A tryptophan on a helix of 30S ribosomal protein S6, from a Chloroflexota bacterium, lies between charged side chains and a nonpolar patch. A nanobody is modeled across this surface.

Target sequence: MAQKIYKLCLIRGYTEAYYQLTEAEKKQLWERVGSAIDKAGAKMATPYYNCRWSNDQYLIFFTMEYPNIEAAMIDTAGVEEAQLFRYLVTETILGVEAATMPA

Starting nanobody: QVQLVESGGGLVQAGGSLRLSCAASGFTSLILAVAWYRQAPGKEREWVAAIEVLSGDTRYADSVKGRFTISRDNAKNTVYLQMNSLKPEDTAVYYCNVETLGPNRRMDFYWGQGTQVTVSA

The structures here are computed, and every effect on binding is a prediction drawn from them, not a measurement. Each round alters the parent, the best design so far. Numbering runs sequentially along each chain and follows no antibody scheme.

## Round 1: L54T and R106Y

The binder's L54, in CDR2, rests against target N50 and L59, while R106, in CDR3, touches target G34 and pairs with D38. With both replaced, predicted binding is far weaker. The variant cannot be placed reliably, so lost packing and a lost salt bridge are only possible causes.

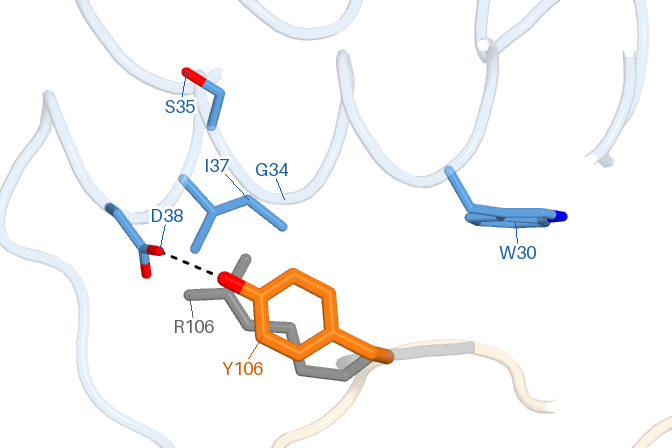
R106Y near target W30, G34 and D38, with the old side chain gray, the new one orange and target residues blue. These views use one predicted model apiece and draw its polar contacts as dashes; only those that persist from model to model count as bonds in the text.

## Round 2: S55Y and R106Q

Binder S55 only grazes target R52 and L59, and R106 supplies the charge opposite D38. This variant is far less likely to bind, by the model, and has no dependable pose. Both rounds remove R106, which suggests that its salt bridge matters, though neither isolates it.

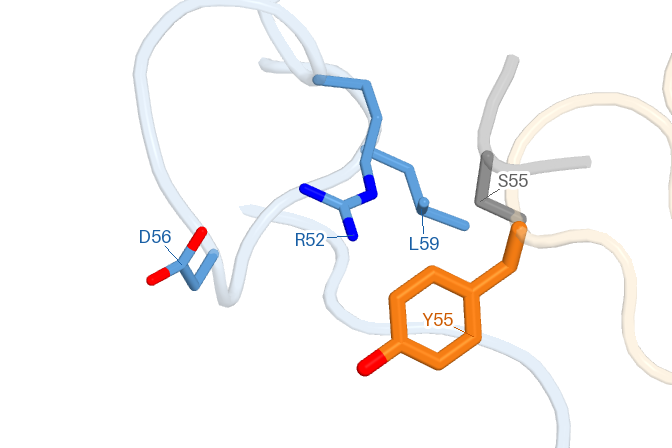
S55Y beside target R52, D56 and L59.

## Round 3: R105L

In CDR3, R105 lies against target I37, F62 and M64, forms a salt bridge with D75 and makes a backbone hydrogen bond to Y48. Leucine gives a better predicted binder, which becomes the parent. It keeps the I37, F62 and Y48 contacts. This largely nonpolar pocket probably suits a hydrocarbon better than a charge that must shed water to enter.

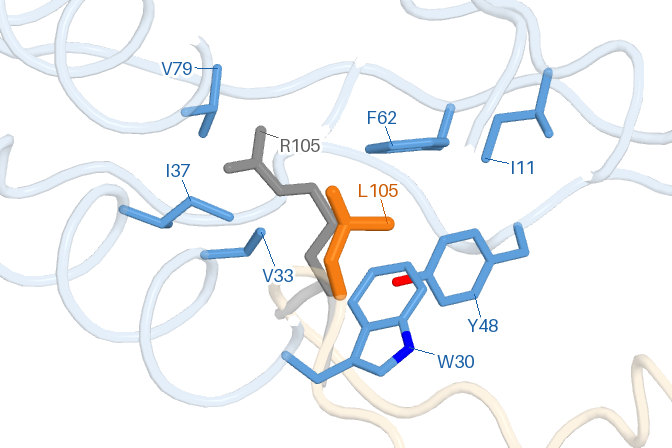
R105L among target W30, I37, Y48 and F62.

## Round 4: L54E

The binder's L54, which contacts target N50 and L59, now changes alone. Predicted binding is weaker, and leucine stays. Glutamate gains a hydrogen bond to N50 but leaves L59, so the polar contact apparently fails to repay the lost nonpolar one.

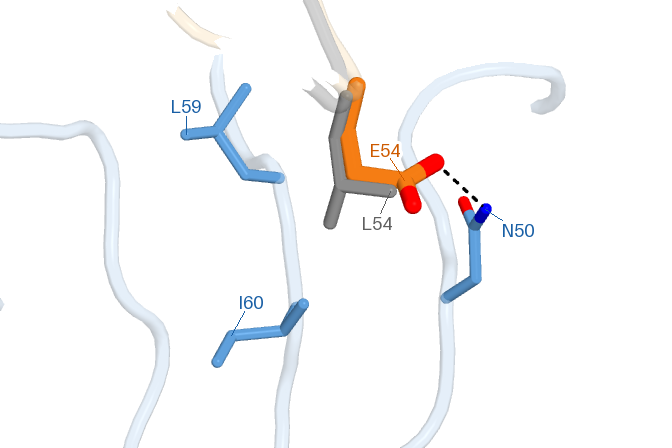
L54E with target N50, L59 and I60.

## Round 5: A33V and N104L

In CDR1, A33 scarcely reaches target Y14. In CDR3, N104 touches target I37 and hydrogen-bonds to the backbone of A42 and M44. The pair strengthens predicted binding and is carried forward.

Valine now sits against Y14, and leucine spreads over I37, A42, K43, M44 and M64, although binder L30 eases away from target I60. Greater nonpolar burial is the likely benefit, and either replacement could supply it.

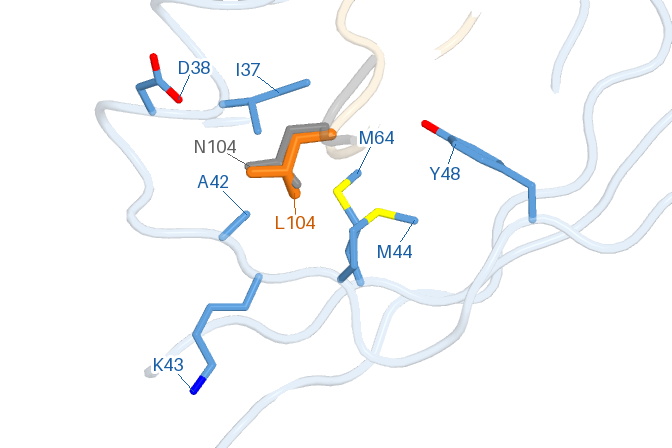
N104L among target I37, A42, K43, M44 and M64.

## Round 6: L104Y and L105I

Binder L104 covers the patch around target M44, and L105 meets I37 and F62. The result is a poorer predicted binder, so both leucines remain. Isoleucine adds packing against target W30 and Y48, but tyrosine retains only K43 and M44. The ring may fit badly where leucine reached I37 and M64, though the two effects are not separated.

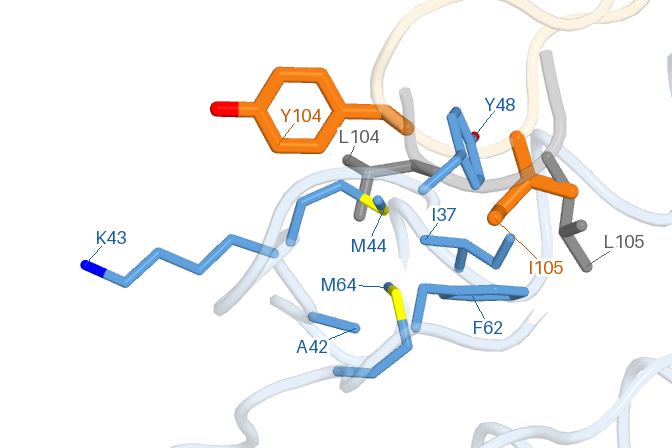
L104Y and L105I near target I37, M44, Y48 and F62.

## Round 7: L54T and M107L

The parent's L54 adjoins target N50 and L59, and its M107 lies on W30. Predicted binding becomes much weaker. Threonine touches target R52 and L59, leucine still meets W30, and binder E99 loses its salt bridge to target K26. These modest shifts do not clearly explain so large a drop.

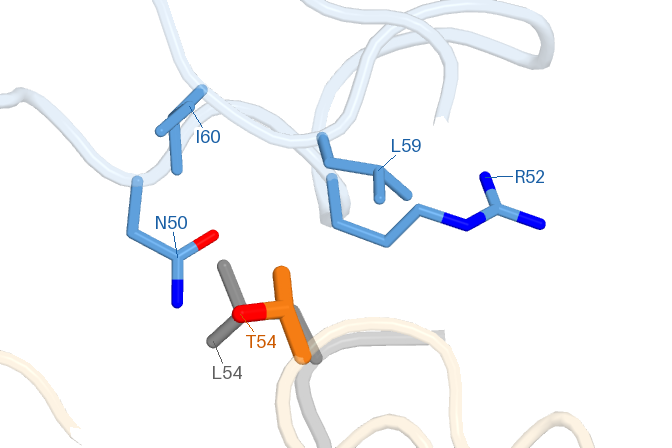
L54T beside target N50, R52 and L59.

## Round 8: G102Q

In CDR3, G102 bonds to target Y48 through its backbone. Predicted binding is about the same with glutamine, and the parent stands. The bond persists, and a few contacts appear elsewhere, including a backbone bond from binder L104 to Y48. A main-chain contact plausibly leaves the side chain free to vary.

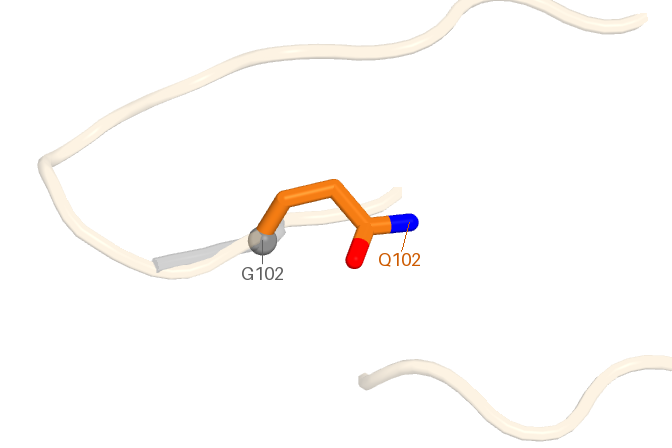
G102Q, with no target residue near enough to be drawn.

## Round 9: L32F and F109M

Binder L32 brushes target Y14, while F109 leans on K26 and W30. The variant is about as likely to bind, by the model, and is not adopted. The new phenylalanine packs against target Y14 and L59, and methionine keeps K26 while exchanging W30 for K27. A gain in one loop may offset a loss in the other.

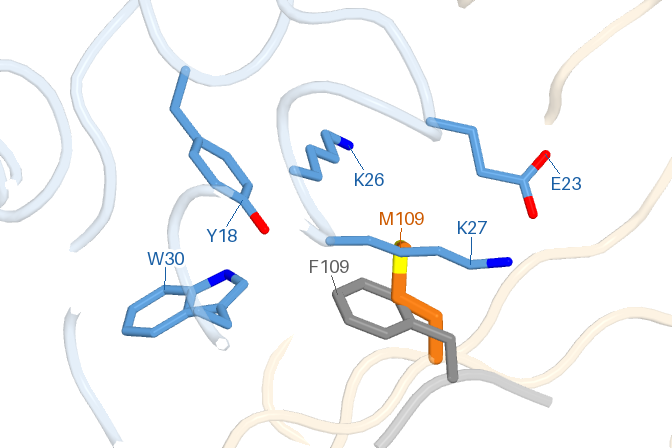
F109M near target K26, K27 and W30.

## Round 10: L32I, E99H and L104I

In the parent, L32 skims target Y14, E99 hydrogen-bonds to Y18 and pairs with K26, and L104 occupies the M44 patch. Together the replacements give a far poorer predicted binder. Binder I32 meets Y14, I104 loses target A42, and histidine keeps Y18 but not the salt bridge. Removing the negative charge near K26 may contribute, as may the altered branching at binder position 104.

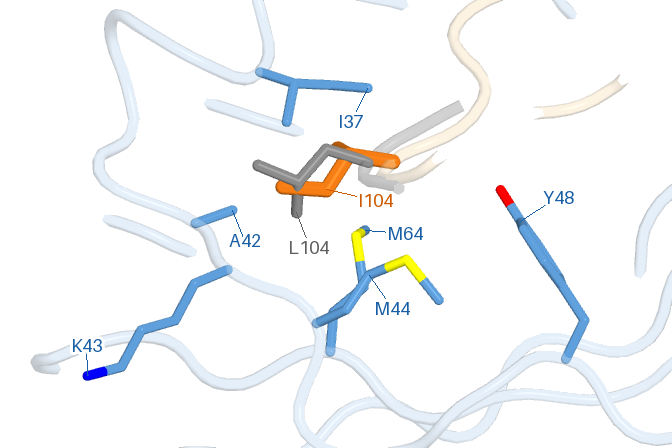
L104I among target I37, A42, M44 and M64.

## Round 11: L30Y and L54I

Binder L30 makes glancing contact with target I60, and L54 sits by N50 and L59. Predicted binding is essentially unchanged, so the parent remains. Tyrosine reaches target Y48, while isoleucine touches R52 and preserves nonpolar contact with L59. The salt bridge from binder E99 to target K26 disappears here too, so its loss alone is unlikely to explain the earlier large drops.

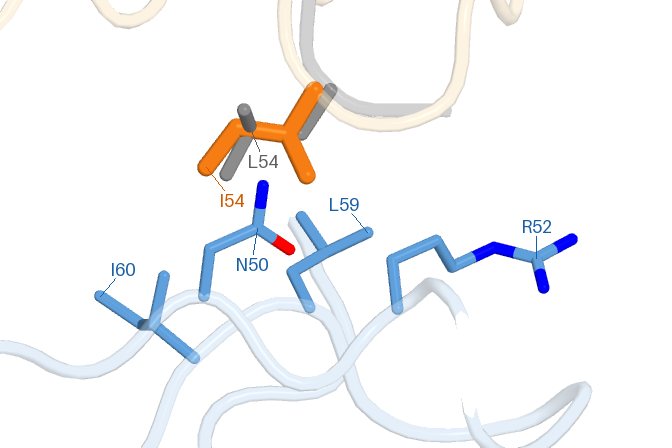
L54I with target N50, R52 and L59.

## Round 12: G102E and P103H

The binder's G102 bonds to target Y48, and P103 rests on M44. By the model, the variant is about as likely to bind as the parent, which is kept. Both contacts survive the replacements, suggesting that this stretch of CDR3 tolerates quite different side chains.

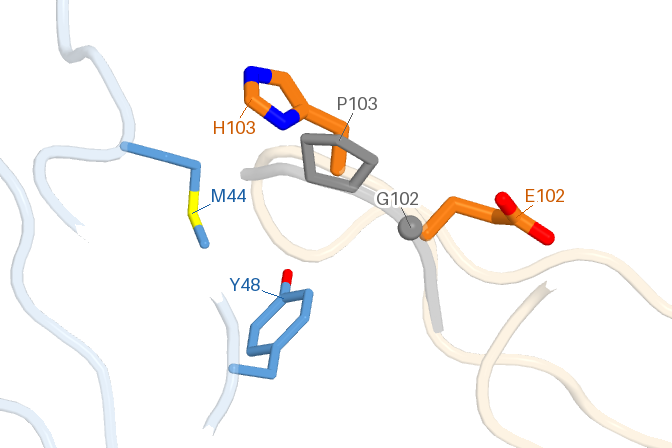
G102E and P103H beside target M44 and Y48.

## Round 13: L105R

Arginine returns in place of binder L105, which contacts target I37 and F62. Predicted binding weakens, and leucine is retained. Arginine regains the salt bridge to target D75, but loses I37 and comes close to the positive charge of K7. Repulsion and the cost of burying a charge probably outweigh the ion pair.

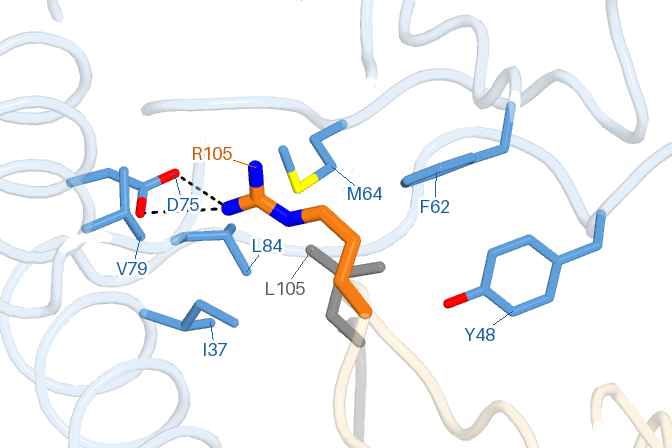
L105R among target I37, F62, M64 and D75.

## Round 14: L105V

The same binder leucine, seated against target I37 and F62, is shortened to valine. This gives a comparable predicted binder and leaves the parent in place. Valine holds both contacts and the backbone bond to Y48, and also touches W30. The pocket seems to accept a smaller aliphatic group.

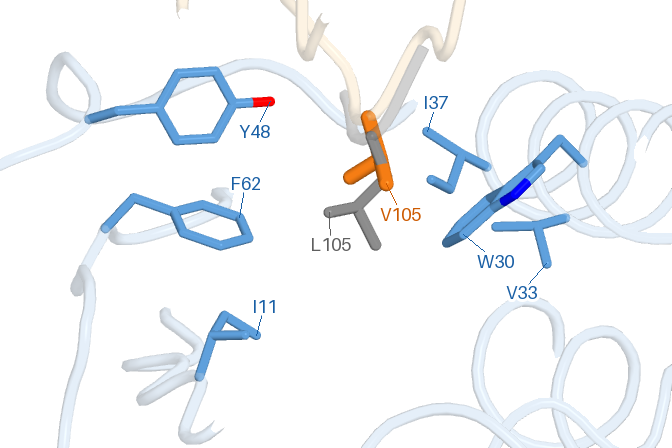
L105V near target W30, I37, Y48 and F62.

## Round 15: E99M and G102F

Binder E99 engages target Y18 and K26, and G102 bonds to Y48. The model makes this variant much less likely to bind, and no reliable placement emerges. Since position 102 has tolerated other side chains, suspicion falls on losing glutamate's polar contacts, although phenylalanine is not tested alone.

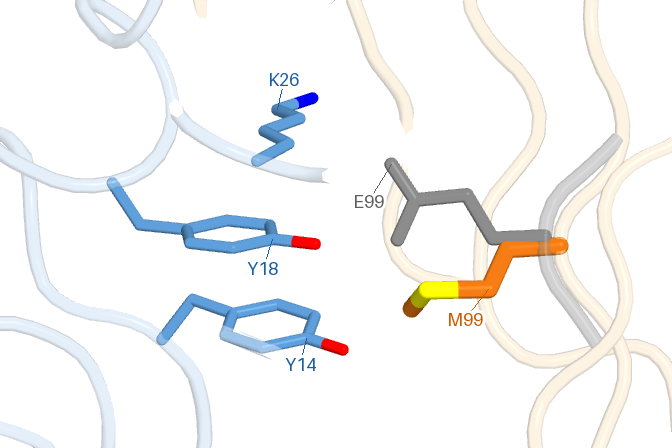
E99M, laid onto the parent's pose, with target Y14, Y18 and K26.

## Round 16: L32M, V34T and G102Q

In the binder, L32 lightly touches target Y14, V34 has no persistent target contact, and G102 bonds to Y48. Predicted binding is stronger, and all three replacements enter the parent.

Methionine settles against Y14, threonine stays out of the interface, and glutamine keeps the backbone bond. Binder E52 also gains packing on Y14, L104 gains a backbone bond to Y48 while leaving A42, and L105 reaches target V33. Because G102Q alone changed little, the CDR1 replacements or the combination probably account for the gain.

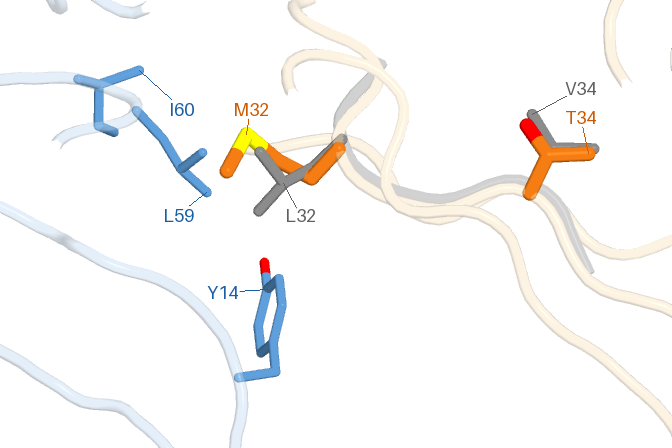
L32M and V34T with target Y14, L59 and I60.

## Round 17: V33P and F109K

The binder's V33 contacts target Y14, and its F109 spans K26, K27 and W30. The variant is a much poorer predicted binder, with no trustworthy pose to inspect. Proline may distort the CDR1 backbone, and lysine would bring a positive charge toward the target's lysines.

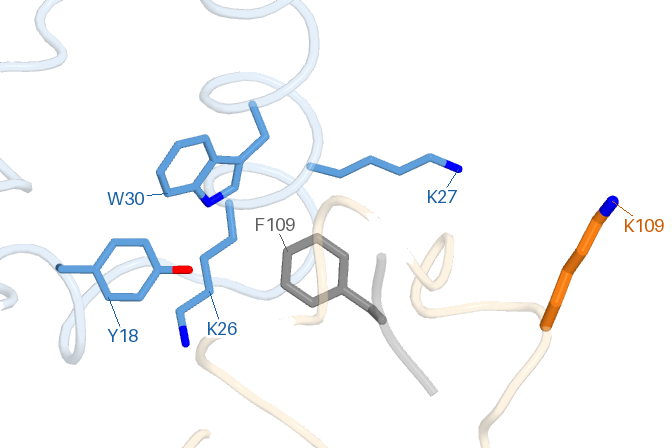
F109K, laid onto the parent's pose, near target K26, K27 and W30.

## Round 18: L101Q and L105W

Binder L101 lies against target Y48, while L105 sits among V33, I37, F62 and M64. Predicted binding is far weaker. Glutamine keeps Y48 and adds a hydrogen bond to it. Tryptophan extends to target C9, I11, L84, L88 and T90 but loses the backbone bond to Y48. Despite its wider reach, the ring may be too bulky for the loop to seat well, though L101Q could share the cost.

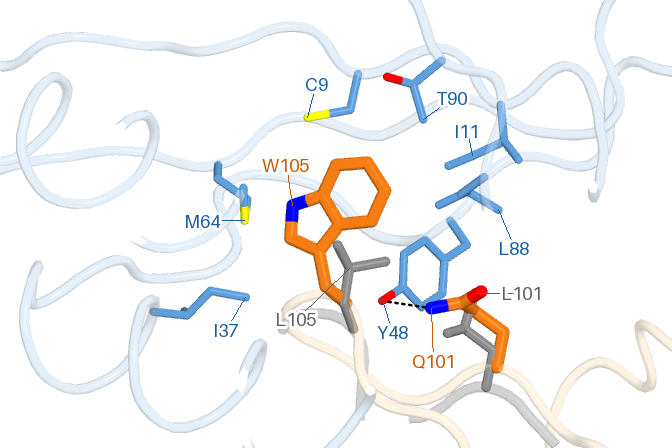
L101Q and L105W with target C9, I11, Y48, L88 and T90.

## Round 19: L30V, A50V and L105N

The parent's L30 grazes target Y48 and I60, A50 rests on Y19, and L105 fills the nonpolar pocket. This variant is less likely to bind, by the model, and is set aside.

Binder V30 makes no lasting contact, and V50 keeps Y19. Asparagine adds a hydrogen bond to Y48 but loses target V33 and M64. Framework residues Y37, R45 and W47 also lose contacts with target K26, E23 and Y19, respectively. A polar amide in the pocket or a displaced framework could be responsible.

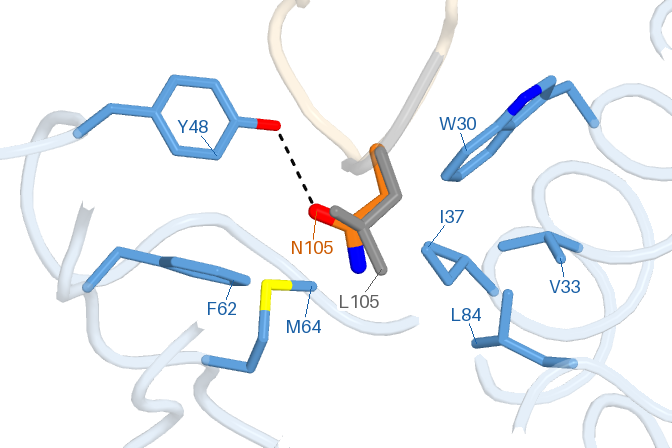
L105N among target V33, I37, Y48, F62 and M64.

## The resulting design

The best design comes from round 16 and carries L32M, A33V, V34T, G102Q, N104L and R105L. It is a far better predicted binder than the start, with a confidently modeled interface.

Final nanobody: QVQLVESGGGLVQAGGSLRLSCAASGFTSLIMVTAWYRQAPGKEREWVAAIEVLSGDTRYADSVKGRFTISRDNAKNTVYLQMNSLKPEDTAVYYCNVETLQPLLRMDFYWGQGTQVTVSA

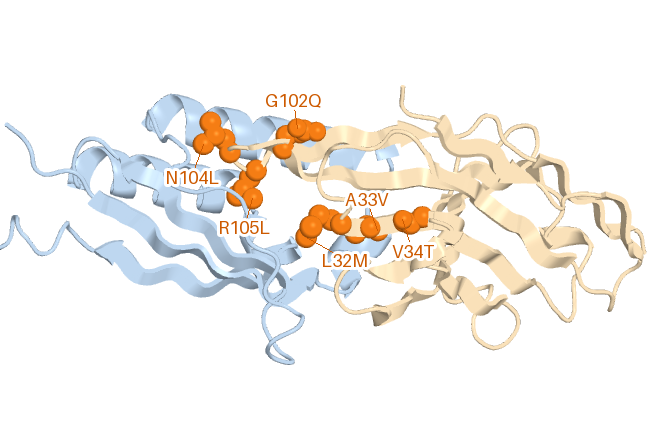
The final complex, with the target pale blue, the binder pale orange and side chains that differ from the start as orange spheres.

The predictions favor aliphatic side chains in CDR3 against the target's I37, M44, F62 and M64. The clearest evidence is at binder position 105, where leucine beats arginine and valine does about as well as leucine. Leucine at 104 and nonpolar residues at 32 and 33, facing target Y14, are supported only in combination with other replacements. Position 54 appears to prefer leucine or isoleucine against target L59, while 102 and 103 allow variation alongside the loop's backbone bonds to Y48.

The favored designs also keep binder E99 by target Y18 and K26, R106 opposite D38, and M107 and F109 on W30, with framework contacts to Y19, E23 and K26. The predictions argue against arginine at 105 and glutamate at 54. More tentatively, they disfavor large rings at 104 or 105, a polar amide at 105, proline at 33, lysine at 109, and removal of E99 or R106.